Interviewer: The target is a bacterial MoaD/ThiS family protein: MSTDHVELMPVHVQLFGRYRDVAADEGVMLQMPRGATVADLVSELHERLPDQLPERPTIAINRRQAMDDQVLEASDEIALIPPVAGG

The starting antibody Fv, with heavy chain (HC) and light chain (LC) each numbered sequentially, is: VH: EVQLVESGGGLVQPGGSLRLSCATSGFTSDANWMSWVRQAPGKGLVWIGEVNRAGTVINYTPSLKDQFTISRDNAKNTLYLQMNSLRAEDTAVYYCTRIDMYTEGGLFVLETYWGQGTLVTVSS VL: DIQMTQSPSSLSASVGDRVTITCRASQDISNYLNWYQQKPGKAPKLLIYYADNLQSGVPSRFSGSGSGTDFTFTISSLQPEDIATYYCQQSYKVPDTFGQGTKLEIK

Folding the sequences together gives this model.
């Protein structure tokens, strides 16, 4: 009786700096549809951590700049990094 | 105190193989990446590749991917570089490096560490 | 691959001088730019990450600036122990790439 359905993929987002303190947790676990992008992740993070993020938060995937249209993979190491203090 | 110690370098014939090791100790960071970088005598630095803590993400300089394999064994706190089909241009000091990311006092901190290097000489 | 071009390739300066080294990337790398010091016979040592952040224990006479494609490394008052080759390195996109180095000598 099953038809097409959206497969969900668990995505762990590591929290650093003040985000870790505010959440009182080293990370957040999100359920994301397969094929979801970084932009989709940012939207979900704003819902999960309301009023805690800037409009364009810094997302790193595997230590590299995450592009908005980049598709999330199950093996990705995803980090939400607060703004780094400039000099 | 933190340490990175490379070993396994030496003289090898062209076409030969060698496995380098990098032993780590004293690190407490939950999130880390390790890398190999080489430097031919009198030349600049060339990045070889990297691996995350879990060993699930591994990246290479594309021209070296068929020749080198990076792995790590967290139970032994050791990073490896398997080098195959070695040629004279592979003669270099090989360094292991580690990047730690953590939170201290509510601030994001990134620290990078390098070992002392191990010399590989490829010569007839 | 992203090419990193340092300028100058070498320079000589006196103790107390302000020294400036530049690094240009072949494409926008945001602030994913590191500066390393390598003294003769030693491993490189990270001085600055994310363009302008000093690693712990690095003296405040070292600084970095820039974003996008143009980056600057400065030693505000050169000391005798600063004799080294300095490298920039991008970590924006795989593979990491280094500049060719700037050899700094003291008169």
């Amino acid at each position: 009786m099953s038809t097409d359905h959206v497969e969900l993929m668990p995505v762990h987002v590591q929290l650093f700096g003040r985000y870790r303190d505010v959440a009182a947790d080293e990370g957040v676990m999100l359920q994301m549809p397969r094929g979801a992008t970084v932009a989709d992740l940012v939207s979900e993070l704003h819902e999960r951590l309301p009023d805690q993020l800037p409009e364009r938060p810094t997302i790193a995937i595997n230590r590299r700049q995450a592009m908005d249209d980049q598709v999330l993979e199950a093996s990705d190491e995803i980090a939400l990094i607060p703004p780094v203090a400039g000099g | 105190e933190v340490q990175l110690v490379e070993s396994g370098g030496g003289l090898v014939q062209p076409g030969g193989s060698l496995r380098l090791s990098c032993a780590t100790s004293g690190f407490t960071s939950d999130a880390n990446w390790m890398s190999w970088v080489r430097q031919a005598p009198g030349k600049g630095l060339v990045w070889i590749g990297e691996v995350n803590r879990a060993g699930t993400v591994i990246n290479y300089t594309p021209s070296l991917k068929d020749q080198f394999t990076i792995s790590r064994d967290n139970a032994k706190n050791t990073l490896y570089l398997q080098m195959n089909s070695l040629r004279a241009e592979d003669t270099a000091v090989y360094y292991c490096t580690r990047i730690d990311m953590y939170t201290e006092g509510g601030l994001f901190v990134l620290e990078t560490y390098w070992g002392q290097g191990t010399l590989v000489t490829v010569s007839s | 691959d992203i090419q990193m071009t340092q300028s100058p390739s070498s320079l000589s300066a006196s103790v107390g001088d302000r020294v400036t080294i530049t690094c240009r990337a072949s494409q926008d790398i945001s602030n994913y730019l590191n500066w390393y010091q390598q003294k003769p016979g030693k491993a490189p040592k990270l001085l600055i990450y994310y363009a302008d952040n000093l690693q712990s224990g690095v003296p405040s006479r070292f600084s970095g600036s820039g974003s996008g494609t143009d980056f600057t490394f400065t030693i505000s008052s050169l000391q005798p122990e600063d004799i080294a080759t300095y490298y920039c390195q991008q970590s924006y996109k795989v593979p990491d790439t280094f500049g060719q180095g700037t050899k700094l000598e003291i008169k």

Designer: Every structure and binding outcome here is computed, not measured.

Interviewer: What does LC S91->L do? This CDR-L3 serine's backbone hydrogen-bonds to target R64.

Designer: Computed binding holds level, so the starting design remains the reference. Leucine only grazes target R63 and R64, while LC D96 gains a salt bridge to R63, possibly offsetting the lost bond.

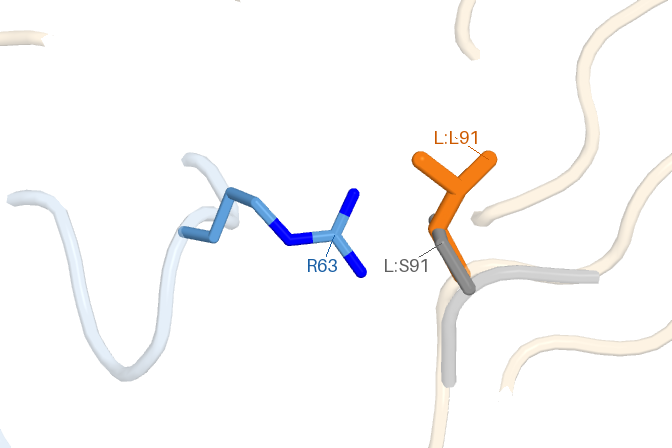
LC S91->L beside target R63, with the old side chain gray, the new orange and the target blue. Dashes in these pictures mark polar contacts in a single prediction; a bond that most other predictions lack is treated as absent in the text.

Interviewer: And HC F108->V, in CDR-H3, where phenylalanine packs against target F16, I81 and P82?

Designer: The variant is expected to be a weaker binder. It docks differently, with V108 against target Q65. Valine is probably too small to cover that hydrophobic patch.

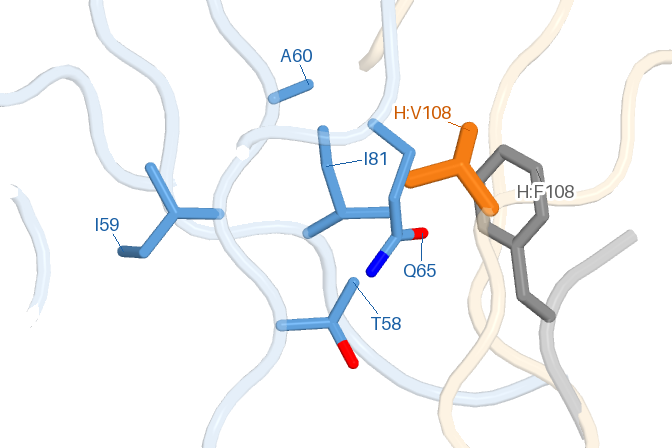
HC F108->V with target T58, I59, A60, Q65 and I81.

Interviewer: HC E50->D + LC Y92->M? The glutamate forms salt bridges with target R63 and R64; the tyrosine rests on Q65.

Designer: Computed binding goes down sharply, and no reliable pose emerges. Aspartate keeps the charge but may not reach the arginines, though either replacement could be responsible.

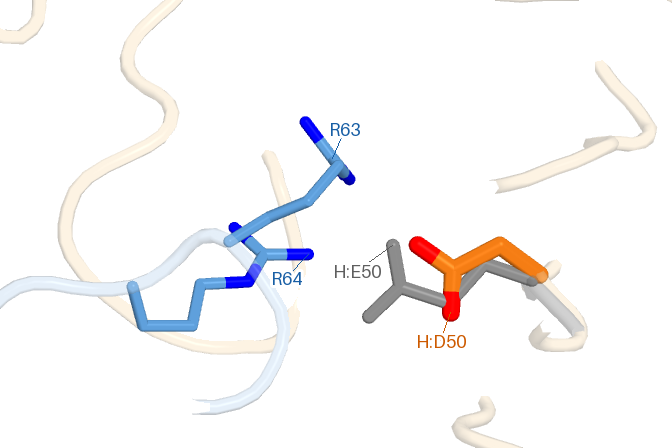
HC E50->D overlaid on the reference pose near target R63 and R64.

Interviewer: Next is HC G106->K + LC N53->S. The glycine bonds backbone to backbone with target R18; the asparagine brushes V84 and A85.

Designer: Predicted binding hardly moves, and the reference stays. Lysine keeps that hydrogen bond, which needs no particular side chain, and leans on R18. Serine only skims V84.

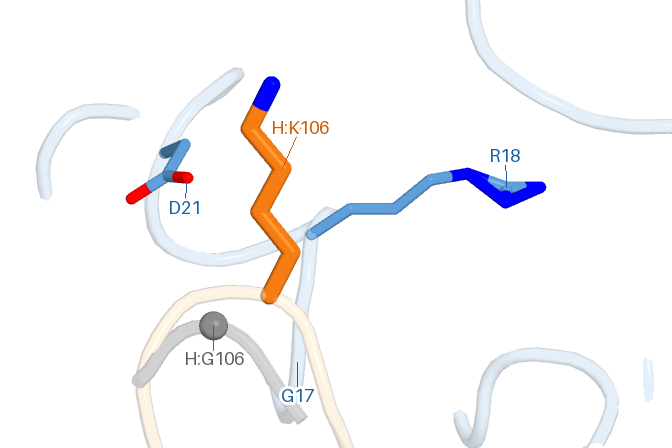
HC G106->K with target G17, R18 and D21.

Interviewer: How about LC Y50->L + LC Y92->R? Y50 lightly touches target I81 and V84, and Y92 lies against Q65.

Designer: The pair is computed to be neutral and is not kept. Leucine hardly reaches V84, while arginine packs against Q65 and hydrogen-bonds to its backbone. Tyrosine seems dispensable at LC 92.

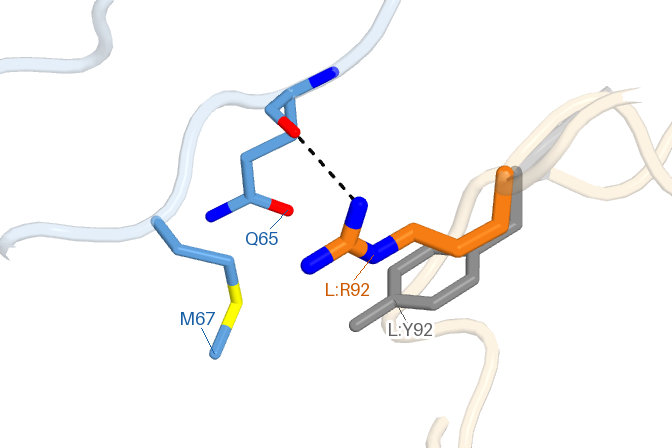
LC Y92->R with target Q65 and M67.

Interviewer: HC I99->V shortens a CDR-H3 residue at the fringe of target R63. What follows?

Designer: Computed binding is essentially unchanged, as is the reference. Valine makes similarly faint contact, so the missing methyl group probably matters little.

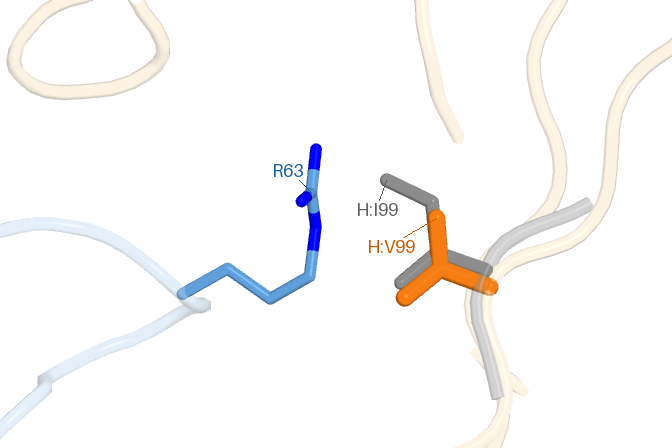
HC I99->V beside target R63.

Interviewer: What about HC F108->Y + LC Y32->I? F108 covers the hydrophobic patch; Y32, in CDR-L1, packs against target R64 and Q65 and hydrogen-bonds to the Q65 backbone.

Designer: That gives a poorer predicted binder. The pose shifts: Y108 meets target Q14 and F16, I32 merely grazes T58, and HC N52 loses target E77. The added hydroxyl may suit the patch badly, or the lost LC ring may be the cause.

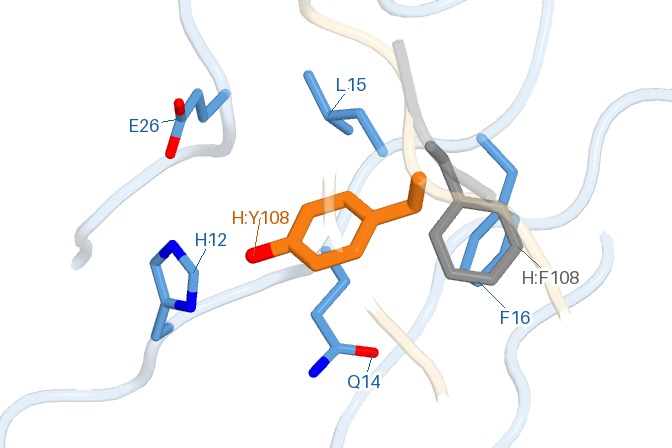
HC F108->Y with target H12, Q14, L15, F16 and E26.

Interviewer: Now HC D30->A + HC M101->Y + LC Y92->N + LC K93->Q. D30 sits near target E26, a like charge; M101 packs against F16 and R63; Y92 contacts Q65; K93 brushes R64.

Designer: The combination is computed to be strongly unfavorable, with no dependable docking. Any relief of charge repulsion is apparently outweighed, but no single replacement can be blamed.

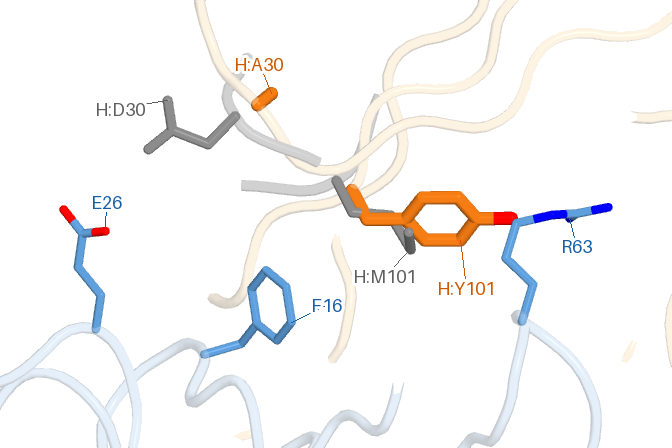
HC M101->Y and HC D30->A overlaid on the reference pose near target F16, E26 and R63.

Interviewer: HC E50->K + LC S91->G? E50 pairs with target R63 and R64, and the S91 backbone bonds to R64.

Designer: This is expected to be a much weaker binder, and its placement is uncertain. Lysine would face the arginines with a like charge, a likely penalty, although glycine might also loosen CDR-L3.

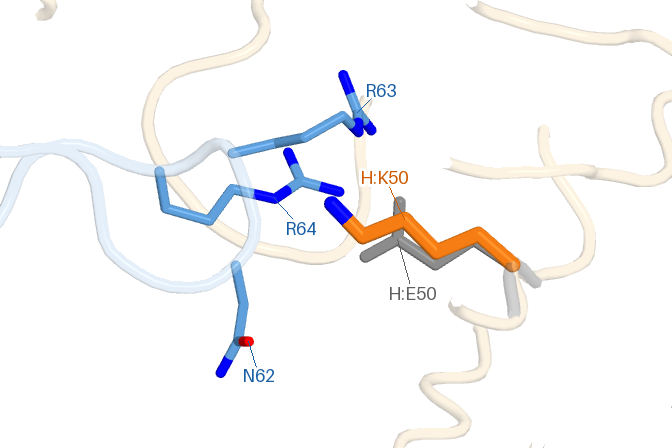
HC E50->K overlaid on the reference pose near target N62, R63 and R64.

Interviewer: And HC W33->T + LC D96->W? The tryptophan lies against target N62, R63 and E77, hydrogen-bonding to E77; the aspartate forms a salt bridge with R64.

Designer: Computed binding goes down steeply, leaving no trustworthy pose. A broad ring and an acid both disappear from around the arginines, and either loss could explain it.

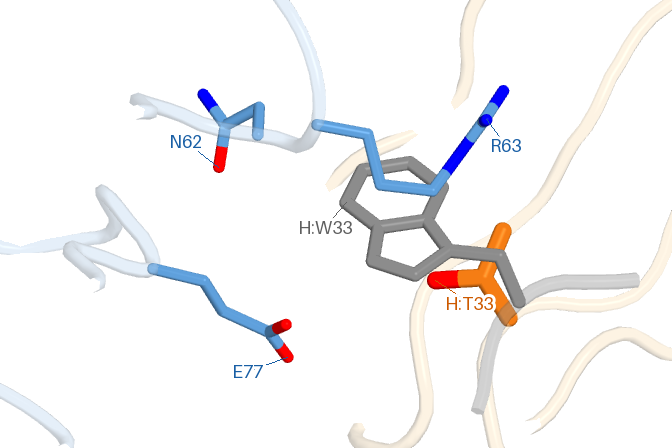
HC W33->T overlaid on the reference pose near target N62, R63 and E77.

Interviewer: What does HC M101->Y do alone, replacing the methionine against target F16 and R63?

Designer: It makes a poorer predicted binder, though less drastically than the earlier combination. Tyrosine settles against target A60, R63 and I81, and the pose shifts. HC E50 loses its R64 salt bridge, and HC W33 and N52 lose their hydrogen bonds to E77. A rigid ring probably cannot fit where flexible methionine does.

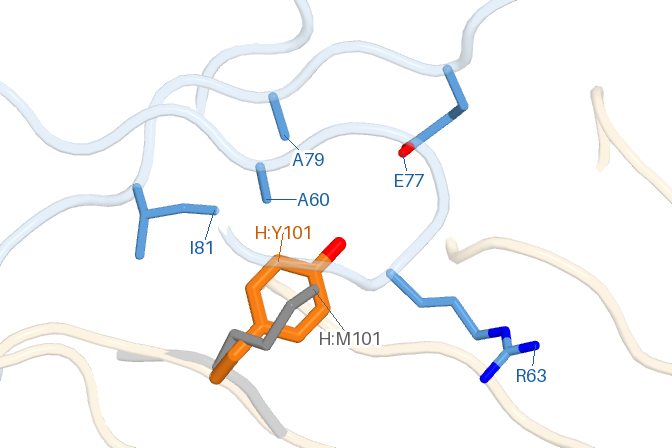
HC M101->Y with target A60, R63, E77, A79 and I81.

Interviewer: Then LC Y32->H + LC D52->A? Y32 contacts target R64 and Q65; D52, in CDR-L2, skims G86 and G87.

Designer: Computed binding goes up, and this becomes the reference. Histidine packs against Q65 and hydrogen-bonds to it. Alanine makes little contact, but neighboring LC N53 gains a hydrogen bond to the target A85 backbone. Either new bond might contribute.

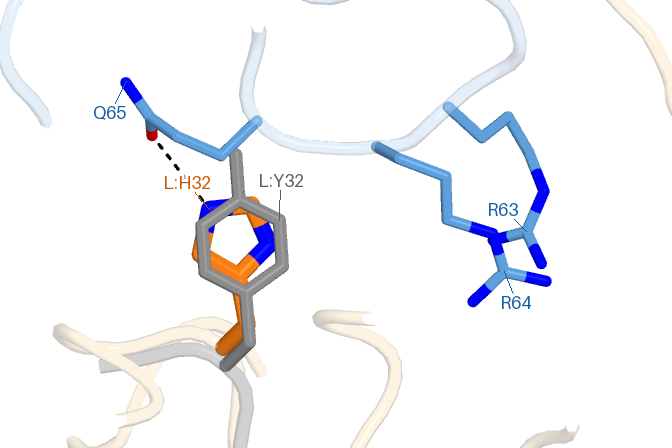
LC Y32->H with target R63, R64 and Q65.

Interviewer: HC A54->D + HC T103->D? A54 has no consistent contact; T103 touches target G17 and R20 and hydrogen-bonds to the G17 backbone.

Designer: The pair is computed to be unfavorable and is dropped. D54 stays clear of the target. D103 keeps the hydrogen bond and R20 contact but loses packing against G17, and HC N52 and V57 lose packing too. Nearby target D21 might repel the added acid, though the contacts leave the cause open.

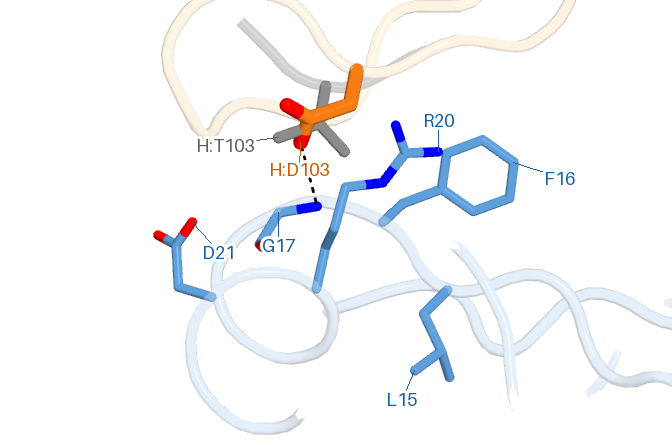
HC T103->D with target L15, F16, G17, R20 and D21.

Interviewer: What about LC H32->W, replacing the histidine that engages target Q65?

Designer: It is expected to be a stronger binder and takes over as the reference. Tryptophan still hydrogen-bonds to Q65 while spreading across target A60, R63 and R64. Its larger ring probably covers this surface more fully, and as the only replacement it earns the credit.

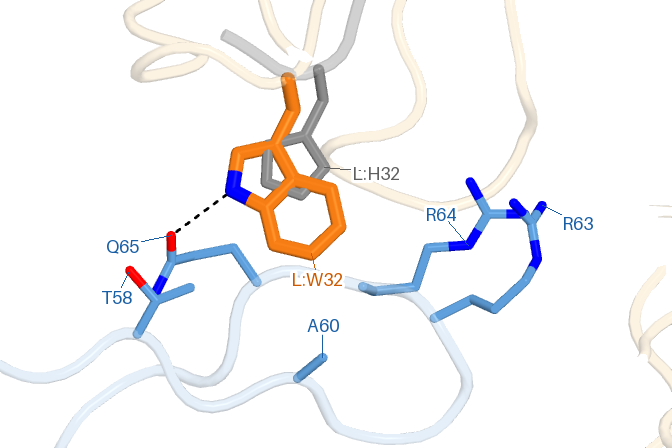
LC H32->W with target T58, A60, R63, R64 and Q65.

Interviewer: And LC Y50->F + LC A52->D + LC N53->V + LC Y92->S? Y50 and N53 rest on target V84, N53 also bonds to A85, A52 grazes A85, and Y92 packs against Q65 with a backbone hydrogen bond.

Designer: This is a better predicted binder and the new reference. F50 packs against I81 and V84, V53 against V84, and the restored D52 makes no lasting contact. S92 keeps the backbone bond and adds a side-chain bond to Q65, while LC W32 loses its Q65 bond and R63 contact. Matching nonpolar surfaces plausibly helps, but the individual effects are unresolved.

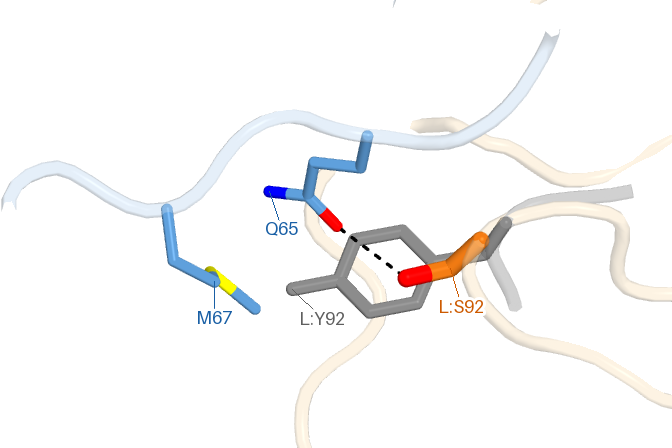
LC Y92->S with target Q65 and M67.

Interviewer: Which design is best overall?

Designer: That last one, a far better predicted binder than the start, with a confidently modelled interface. It carries LC Y32->W + LC Y50->F + LC N53->V + LC Y92->S: VH: EVQLVESGGGLVQPGGSLRLSCATSGFTSDANWMSWVRQAPGKGLVWIGEVNRAGTVINYTPSLKDQFTISRDNAKNTLYLQMNSLRAEDTAVYYCTRIDMYTEGGLFVLETYWGQGTLVTVSS VL: DIQMTQSPSSLSASVGDRVTITCRASQDISNWLNWYQQKPGKAPKLLIYFADVLQSGVPSRFSGSGSGTDFTFTISSLQPEDIATYYCQQSSKVPDTFGQGTKLEIK

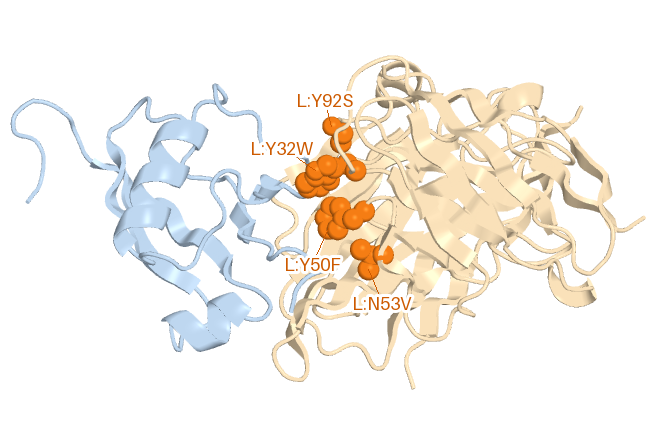
The final complex, target pale blue and binder pale orange, with side chains that differ from the start as orange spheres.

Interviewer: What does this target want from a binder?

Designer: The predictions favor acids at HC E50 and LC D96 facing target R63 and R64, flanked by tryptophans at HC 33 and LC 32. Target F16, I81, P82 and V84 suit nonpolar partners: HC M101 and F108, and LC F50 and V53. Hydrogen bonds complete the site, from HC N52, T103 and G106 to target E77, G17 and R18, and from LC S92 to Q65.

They disfavor valine at HC 108 and tyrosine at HC 101. On less certain evidence from combined replacements, they also argue against shortening or reversing HC E50, removing HC W33 or LC D96, losing the ring at LC 32, and placing tyrosine at HC 108 or aspartate at HC 103.